Antibody mutations against a DUF397 domain-containing protein

A phenylalanine on a helix marks this site on the target, a DUF397 domain-containing protein. Nearby lie a strand bearing leucine and lysine, and a loop rich in proline, serine and glycine. The binder is an antibody Fv, numbered sequentially along each chain. All structures here are computer models, so every effect on binding is a prediction rather than a measurement.

Target sequence: MALIKLGKDPESPSGGSPTVYLDEEKDTYLVQGWKVEDEERLGKMDIPGHEDVVEIPRRMVQFFLEVKKRDEDPDV

Starting Fv: VH: QVQLVQSGAEVKKPGASVKVSCRASGYLFVFQQNHWVRQAPGQGLEWMGWSYALFKKTNYTQKFQGRVTLTTDTSINTAYMELSRLRPDDTAVYYCARDFNVVDPSDAMPPWGQGTLVTVSS VL: QSVLTQPPSASGSPGQSVTISCTGTSNDIGLYNSVSWYQHHPGKAPKLMIYEVSKRPSGVPDRFSGSKSGNTASLTVSGLQAEDEADYYCNSETVNTQWVFGGGTKLTVL

At the start, heavy-chain Phe31, Leu54 and Phe55 gather around that target phenylalanine, Phe63, while the light chain meets the target loop from Glu11 to Ser14. Each trial mutates the parent, meaning the best design so far, and is compared with it.

Trial 1. Heavy-chain D104N accompanies light-chain T97F. Asp104, in CDR-H3, only grazes the target's first residues, and Thr97, in CDR-L3, rests against target Glu11 and Ser12. The variant performs about the same in silico, and the parent stays. Phe97 extends to target Pro13 and heavy-chain Asn101 meets target Lys8, but heavy-chain Val103 leaves target Leu3. These gains and losses may cancel.

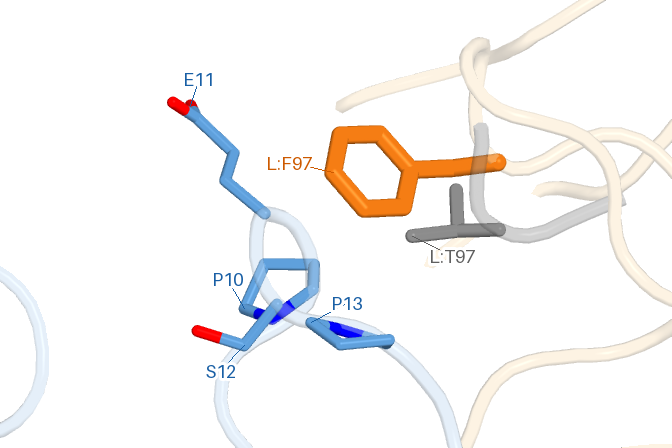
Light-chain T97F beside target Pro10 to Pro13, with the old side chain gray, the new one orange and the target's residues blue. Each close-up shows one of several predicted models, with close polar atoms joined by dashes; the text goes by what most predictions agree on, which may be fewer bonds.

Trial 2. The light chain takes S34W and T97V. Ser34, in CDR-L1, hardly reaches target Ser14, while Thr97 lies against target Glu11 and Ser12. The modelled interaction gets much stronger, and this variant becomes the parent. Trp34 now rests on Ser14, Val97 adds target Pro13 to the old contacts, and light-chain Leu31 also meets Pro13. Fuller nonpolar cover of this loop probably helps, though neither mutation can be credited separately.

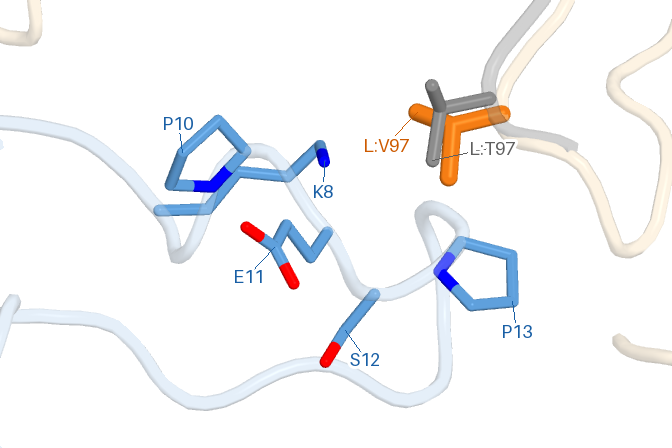
Light-chain T97V with target Lys8 and Pro10 to Pro13.

Trial 3. Light-chain Y32S shrinks a CDR-L1 tyrosine that lies across target Pro13, Gly15 and Gly16. The variant is a far poorer predicted binder and is dropped. The model finds no reliable placement for it. Glycines leave the backbone exposed, so a broad ring may supply a fit that serine cannot.

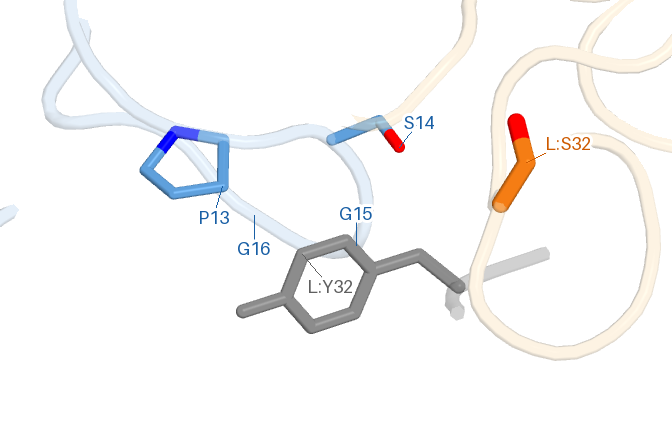
Light-chain Y32S against target Pro13 to Gly16.

Trial 4. Two heavy-chain mutations come together, F55M and N101L. Phe55, in CDR-H2, sits among target Pro10, Arg59, Gln62 and Phe63, and Asn101, in CDR-H3, touches target Lys5. The pair underperforms badly in silico and is discarded. With no dependable model of the complex, either the lost ring or the lost polar amide could be responsible.

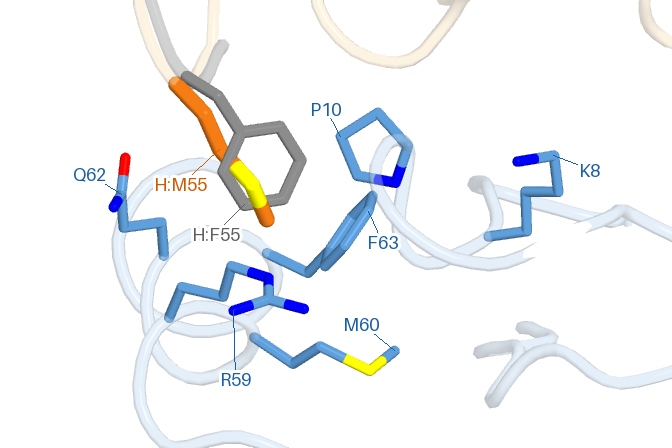
Heavy-chain F55M among target Lys8, Pro10, Arg59, Met60, Gln62 and Phe63.

Trial 5. Heavy-chain Y52F removes the hydroxyl from a CDR-H2 tyrosine that hydrogen-bonds to the backbone of target Lys8 and leans on target Pro10. The change is computed to be unfavorable, so Tyr52 stays. Phe52 keeps Pro10 and adds target Phe63, but the hydrogen bond is gone. The extra nonpolar contact apparently cannot make up for it.

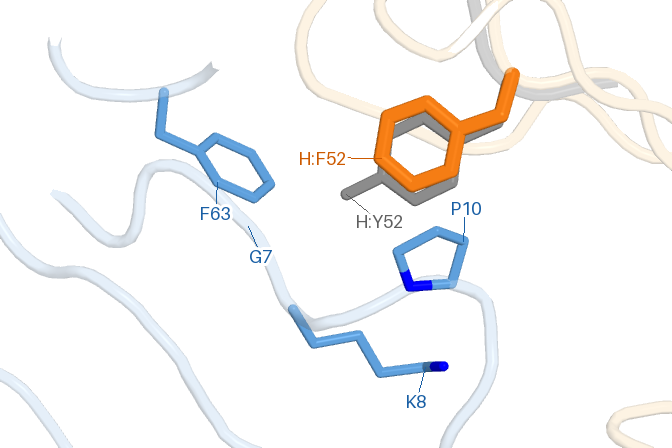
Heavy-chain Y52F near target Gly7, Lys8, Pro10 and Phe63.

Trial 6. The heavy chain takes L28P and N101H. Leu28, in CDR-H1, skims target Ile4, Leu6 and Arg70, and Asn101 touches target Lys5. Predicted binding is essentially unchanged, and the parent is retained. Pro28 has no stable target contact, His101 forms a hydrogen bond with Lys5 involving the backbone, and heavy-chain Val30 reaches Arg70. Both positions may be tolerant, or the effects may offset each other.

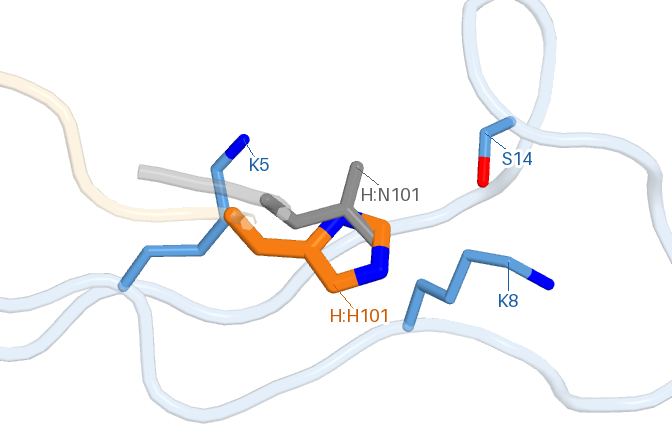
Heavy-chain N101H with target Lys5, Lys8 and Ser14.

Trial 7. Heavy-chain F55M now appears alone, replacing the ring between target Pro10 and the helix residues Arg59, Gln62 and Phe63. The modelled interaction gets weaker, and Phe55 is kept. Met55 retains those neighbors and adds target Met60, but the contacts around Pro10 rearrange and heavy-chain Tyr52 loses its hydrogen bond to target Lys8. A rigid ring may hold this region in register better than a flexible side chain. The larger loss in trial 4 suggests that N101L does further harm there.

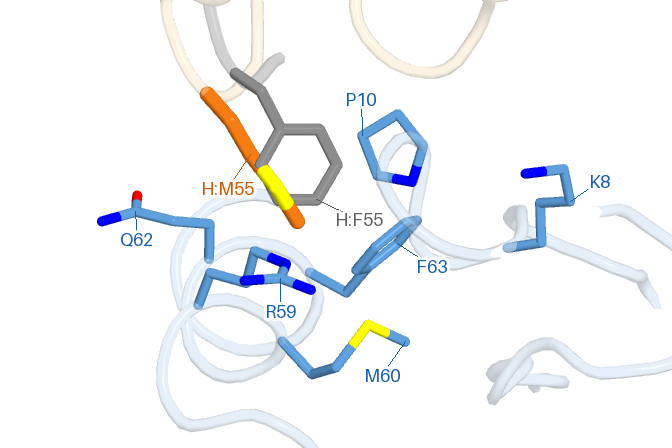
Heavy-chain F55M with target Lys8, Pro10, Arg59, Met60, Gln62 and Phe63.

Trial 8. Heavy-chain Q33E is paired with light-chain T94Y. Gln33, in CDR-H1, has only marginal contact with target Lys8 and Pro10, as does Thr94, in CDR-L3, with target Pro13. The combination underperforms in silico and is set aside. Glu33 gains a salt bridge to Lys8, but Tyr94 finds no lasting partner and light-chain Val97 loses Pro13. The looser hold on the loop, or the cost of stripping water from charges, may outweigh the new bridge.

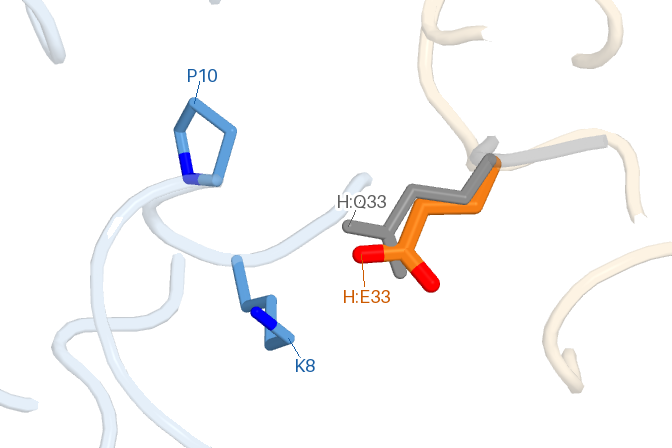
Heavy-chain Q33E beside target Lys8 and Pro10.

Trial 9. Heavy-chain F31N puts a small polar residue in CDR-H1, where Phe31 contacts target Leu6, Phe63 and Glu66. This is computed to be highly unfavorable, and the parent stands. Asn31 touches Phe63 and hydrogen-bonds to the Leu6 backbone, but heavy-chain Gln32 and Tyr52 lose their bonds to the target backbone, and heavy-chain Leu54 leaves Glu66. The ring seems to fill a hydrophobic patch and steady its neighbors.

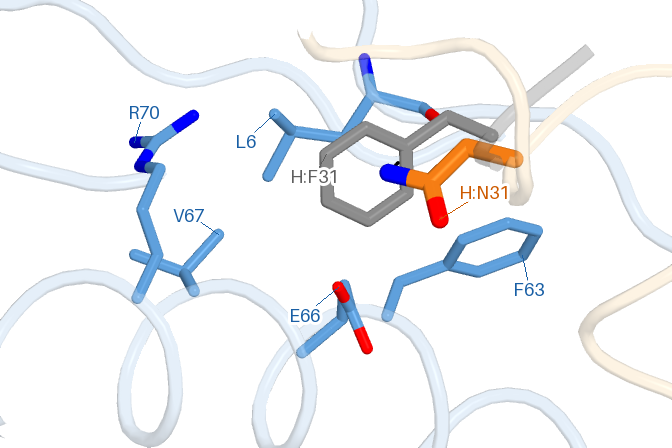
Heavy-chain F31N among target Leu6, Phe63, Glu66, Val67 and Arg70.

Trial 10. The heavy chain takes F31V and L54R. Phe31 spans target Leu6, Phe63 and Glu66, while Leu54, in CDR-H2, lies along target Gln62, Phe63 and Glu66. The result is a much poorer predicted binder and is not kept. Its position on the target is unresolved. Valine may underfill the patch, and arginine may be ill suited beside Phe63 despite the nearby glutamate.

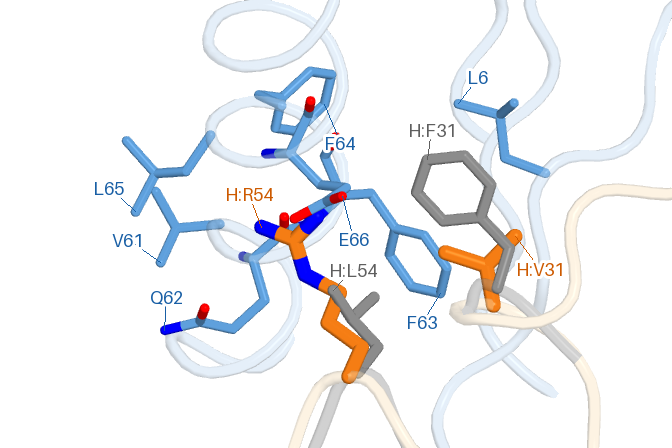
Heavy-chain L54R and F31V, laid onto the parent's pose, with target Leu6 and Val61 to Glu66.

Trial 11. Heavy-chain L54F and light-chain L31Y each replace a leucine with an aromatic residue. Leu54 contacts target Gln62, Phe63 and Glu66, and CDR-L1 Leu31 contacts target Pro13. The modelled interaction weakens sharply, so both leucines remain. No credible binding pose emerges. Crowding at either position is plausible, but there are no contacts to confirm it.

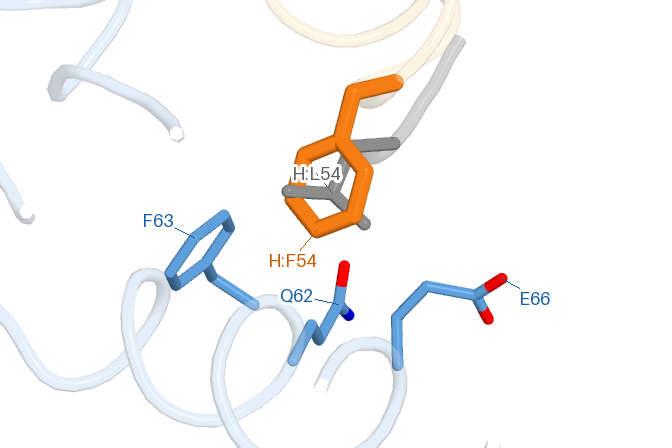
Heavy-chain L54F against target Gln62, Phe63 and Glu66.

Trial 12. Heavy-chain F55Y comes with light-chain L31I. Phe55 nestles between target Pro10 and the helix at Arg59, Gln62 and Phe63, and Leu31 touches target Pro13. Together they are computed to be strongly unfavorable and are dropped. The model cannot settle on a complex. An added hydroxyl or a shifted branch point could disturb a close fit, but their effects cannot be separated.

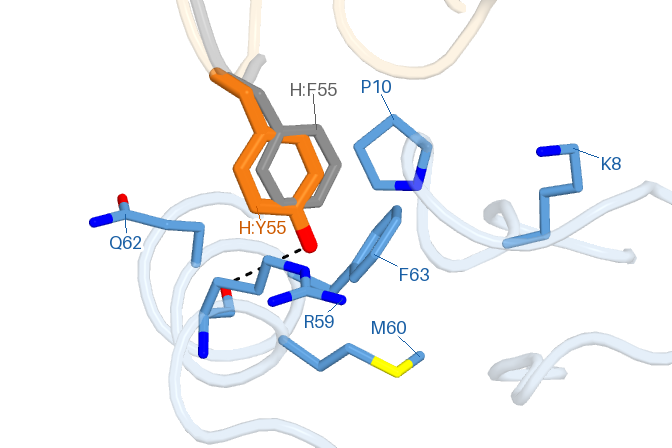
Heavy-chain F55Y with target Lys8, Pro10, Arg59, Met60, Gln62 and Phe63.

Trial 13. Heavy-chain F31V is combined with light-chain W34Y. Phe31 contacts target Leu6, Phe63 and Glu66, and Trp34 covers target Ser14. In silico, the variant underperforms by a wide margin, leaving the parent in place. Again the pose is uncertain. Sharing F31V with trial 10 makes the valine a suspect, although it is never tested alone.

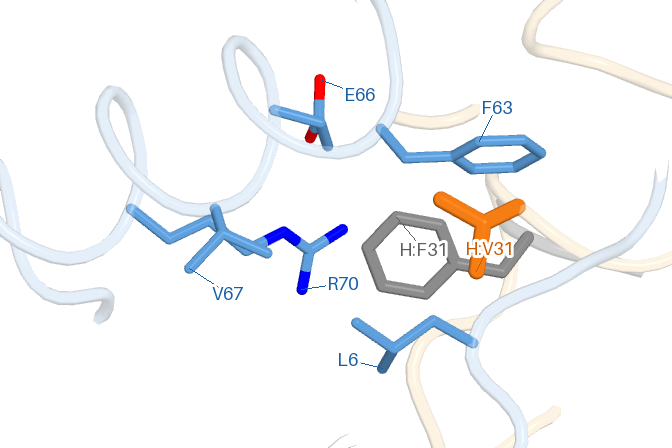
Heavy-chain F31V near target Leu6, Phe63, Glu66, Val67 and Arg70.

Trial 14. Heavy-chain F31L keeps a sizeable hydrophobic side chain at the position touching target Leu6, Phe63 and Glu66. The variant is a poorer predicted binder, and Phe31 stays. Leu31 holds Leu6 and Glu66 but misses Phe63. Heavy-chain Gln32 loses its hydrogen bond to the Leu6 backbone, though heavy-chain Asn101 gains one to target Lys5. The milder loss than with asparagine suggests that hydrophobicity helps, with the ring giving the better fit.

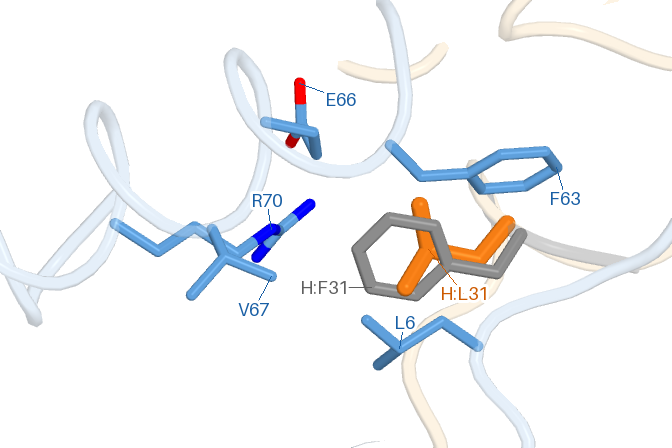
Heavy-chain F31L with target Leu6, Phe63, Glu66, Val67 and Arg70.

Trial 15. Light-chain Y32N substitutes an amide for the ring over target Pro13, Gly15 and Gly16. The modelled interaction gets weaker, and the mutation is not carried forward. Asn32 reaches only Gly15, and light-chain Val97 loses target Glu11. Asparagine costs less than serine does, consistent with a need for surface coverage here.

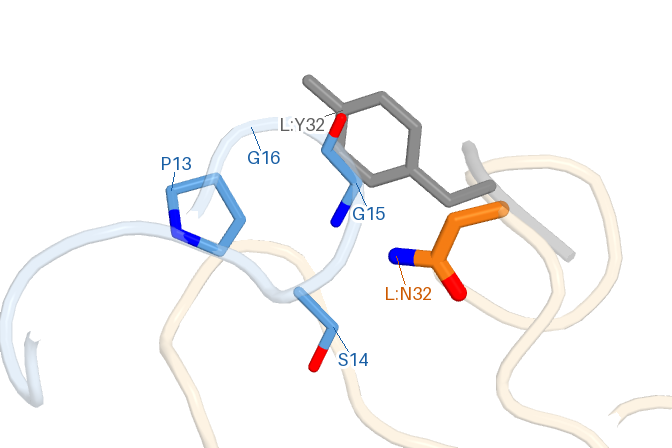
Light-chain Y32N against target Pro13 to Gly16.

Trial 16. Heavy-chain K57M alters a CDR-H2 lysine that lies against target Pro10 and Glu11 and forms a salt bridge with the latter. The variant outperforms the parent in silico and replaces it. Met57 keeps both neighbors without the bridge. Salt bridges exposed to water often contribute little, and an uncharged side chain may sit more comfortably beside the proline.

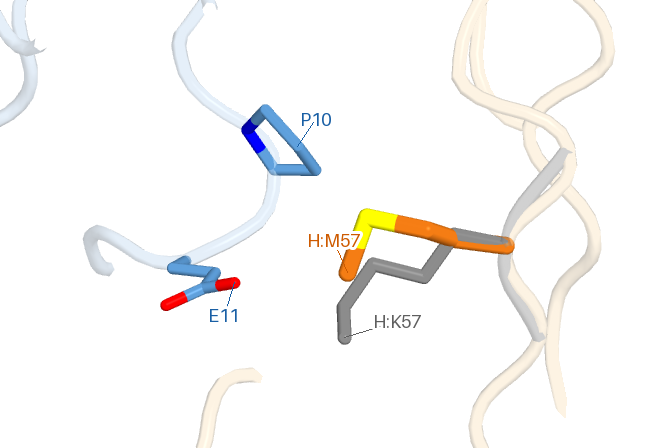
Heavy-chain K57M beside target Pro10 and Glu11.

Trial 17. Heavy-chain Y52Q joins light-chain E93A. Tyr52 touches target Pro10 and hydrogen-bonds to the target Lys8 backbone, while Glu93, in CDR-L3, hydrogen-bonds to target Ser14, including its backbone. Predicted binding is far weaker, and neither mutation is kept. No trustworthy pose is found. Changing polar anchors on both chains probably costs too much, though each one's share is unknown.

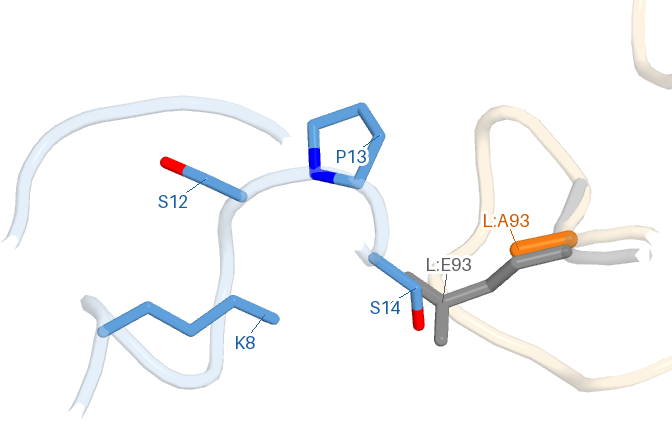
Light-chain E93A near target Lys8, Ser12, Pro13 and Ser14.

Trial 18. Heavy-chain D99E and V102E change CDR-H3 residues that have no consistent contact with the target. The pair is computed to be favorable and is carried forward. Glu99 now hydrogen-bonds to target Ser14, while Glu102 still makes no stable contact. Glutamate's extra methylene plausibly brings Ser14 within reach, but an indirect contribution from Glu102 cannot be excluded.

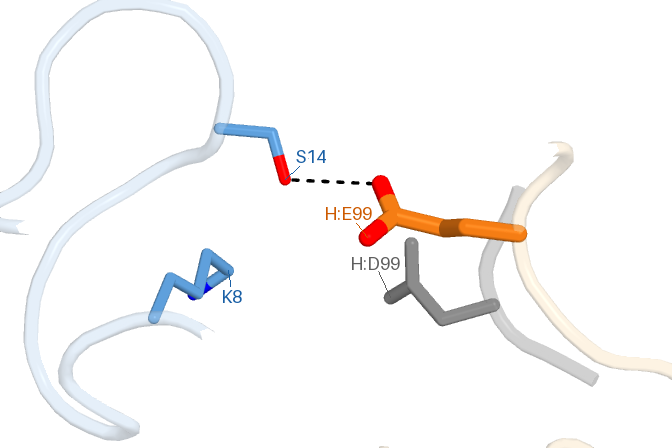
Heavy-chain D99E with target Lys8 and Ser14.

The best design overall is the product of trial 18, carrying light-chain S34W and T97V and heavy-chain K57M, D99E and V102E. It is a far better predicted binder than the start, although its modelled interface is only moderately certain.

Final Fv: VH: QVQLVQSGAEVKKPGASVKVSCRASGYLFVFQQNHWVRQAPGQGLEWMGWSYALFKMTNYTQKFQGRVTLTTDTSINTAYMELSRLRPDDTAVYYCAREFNEVDPSDAMPPWGQGTLVTVSS VL: QSVLTQPPSASGSPGQSVTISCTGTSNDIGLYNWVSWYQHHPGKAPKLMIYEVSKRPSGVPDRFSGSKSGNTASLTVSGLQAEDEADYYCNSETVNVQWVFGGGTKLTVL

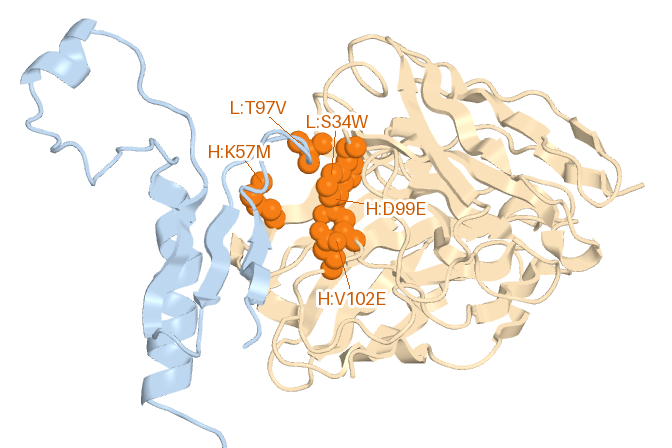
The whole final complex, with the target pale blue, the binder pale orange and side chains that differ from the start as orange spheres.

Around target Phe63, the predictions favor phenylalanine at heavy-chain 31, reaching toward target Leu6, and at heavy-chain 55, reaching toward target Pro10. Leucine remains at heavy-chain 54, although its alternatives appear only in pairs. Heavy-chain 52 does best with tyrosine, whose hydroxyl can bond to the target Lys8 backbone, and heavy-chain 57 does better with methionine than lysine.

Along the target loop from Glu11 to Gly16, the predictions favor broad coverage from light-chain Tyr32 and the Trp34 and Val97 pair. Target Ser14 offers hydrogen bonds, met in the best design by light-chain Glu93 and heavy-chain Glu99. The models argue against shrinking the aromatic anchors, giving up the Tyr52 hydroxyl, or assuming that a salt bridge or an extra contact will by itself improve a design.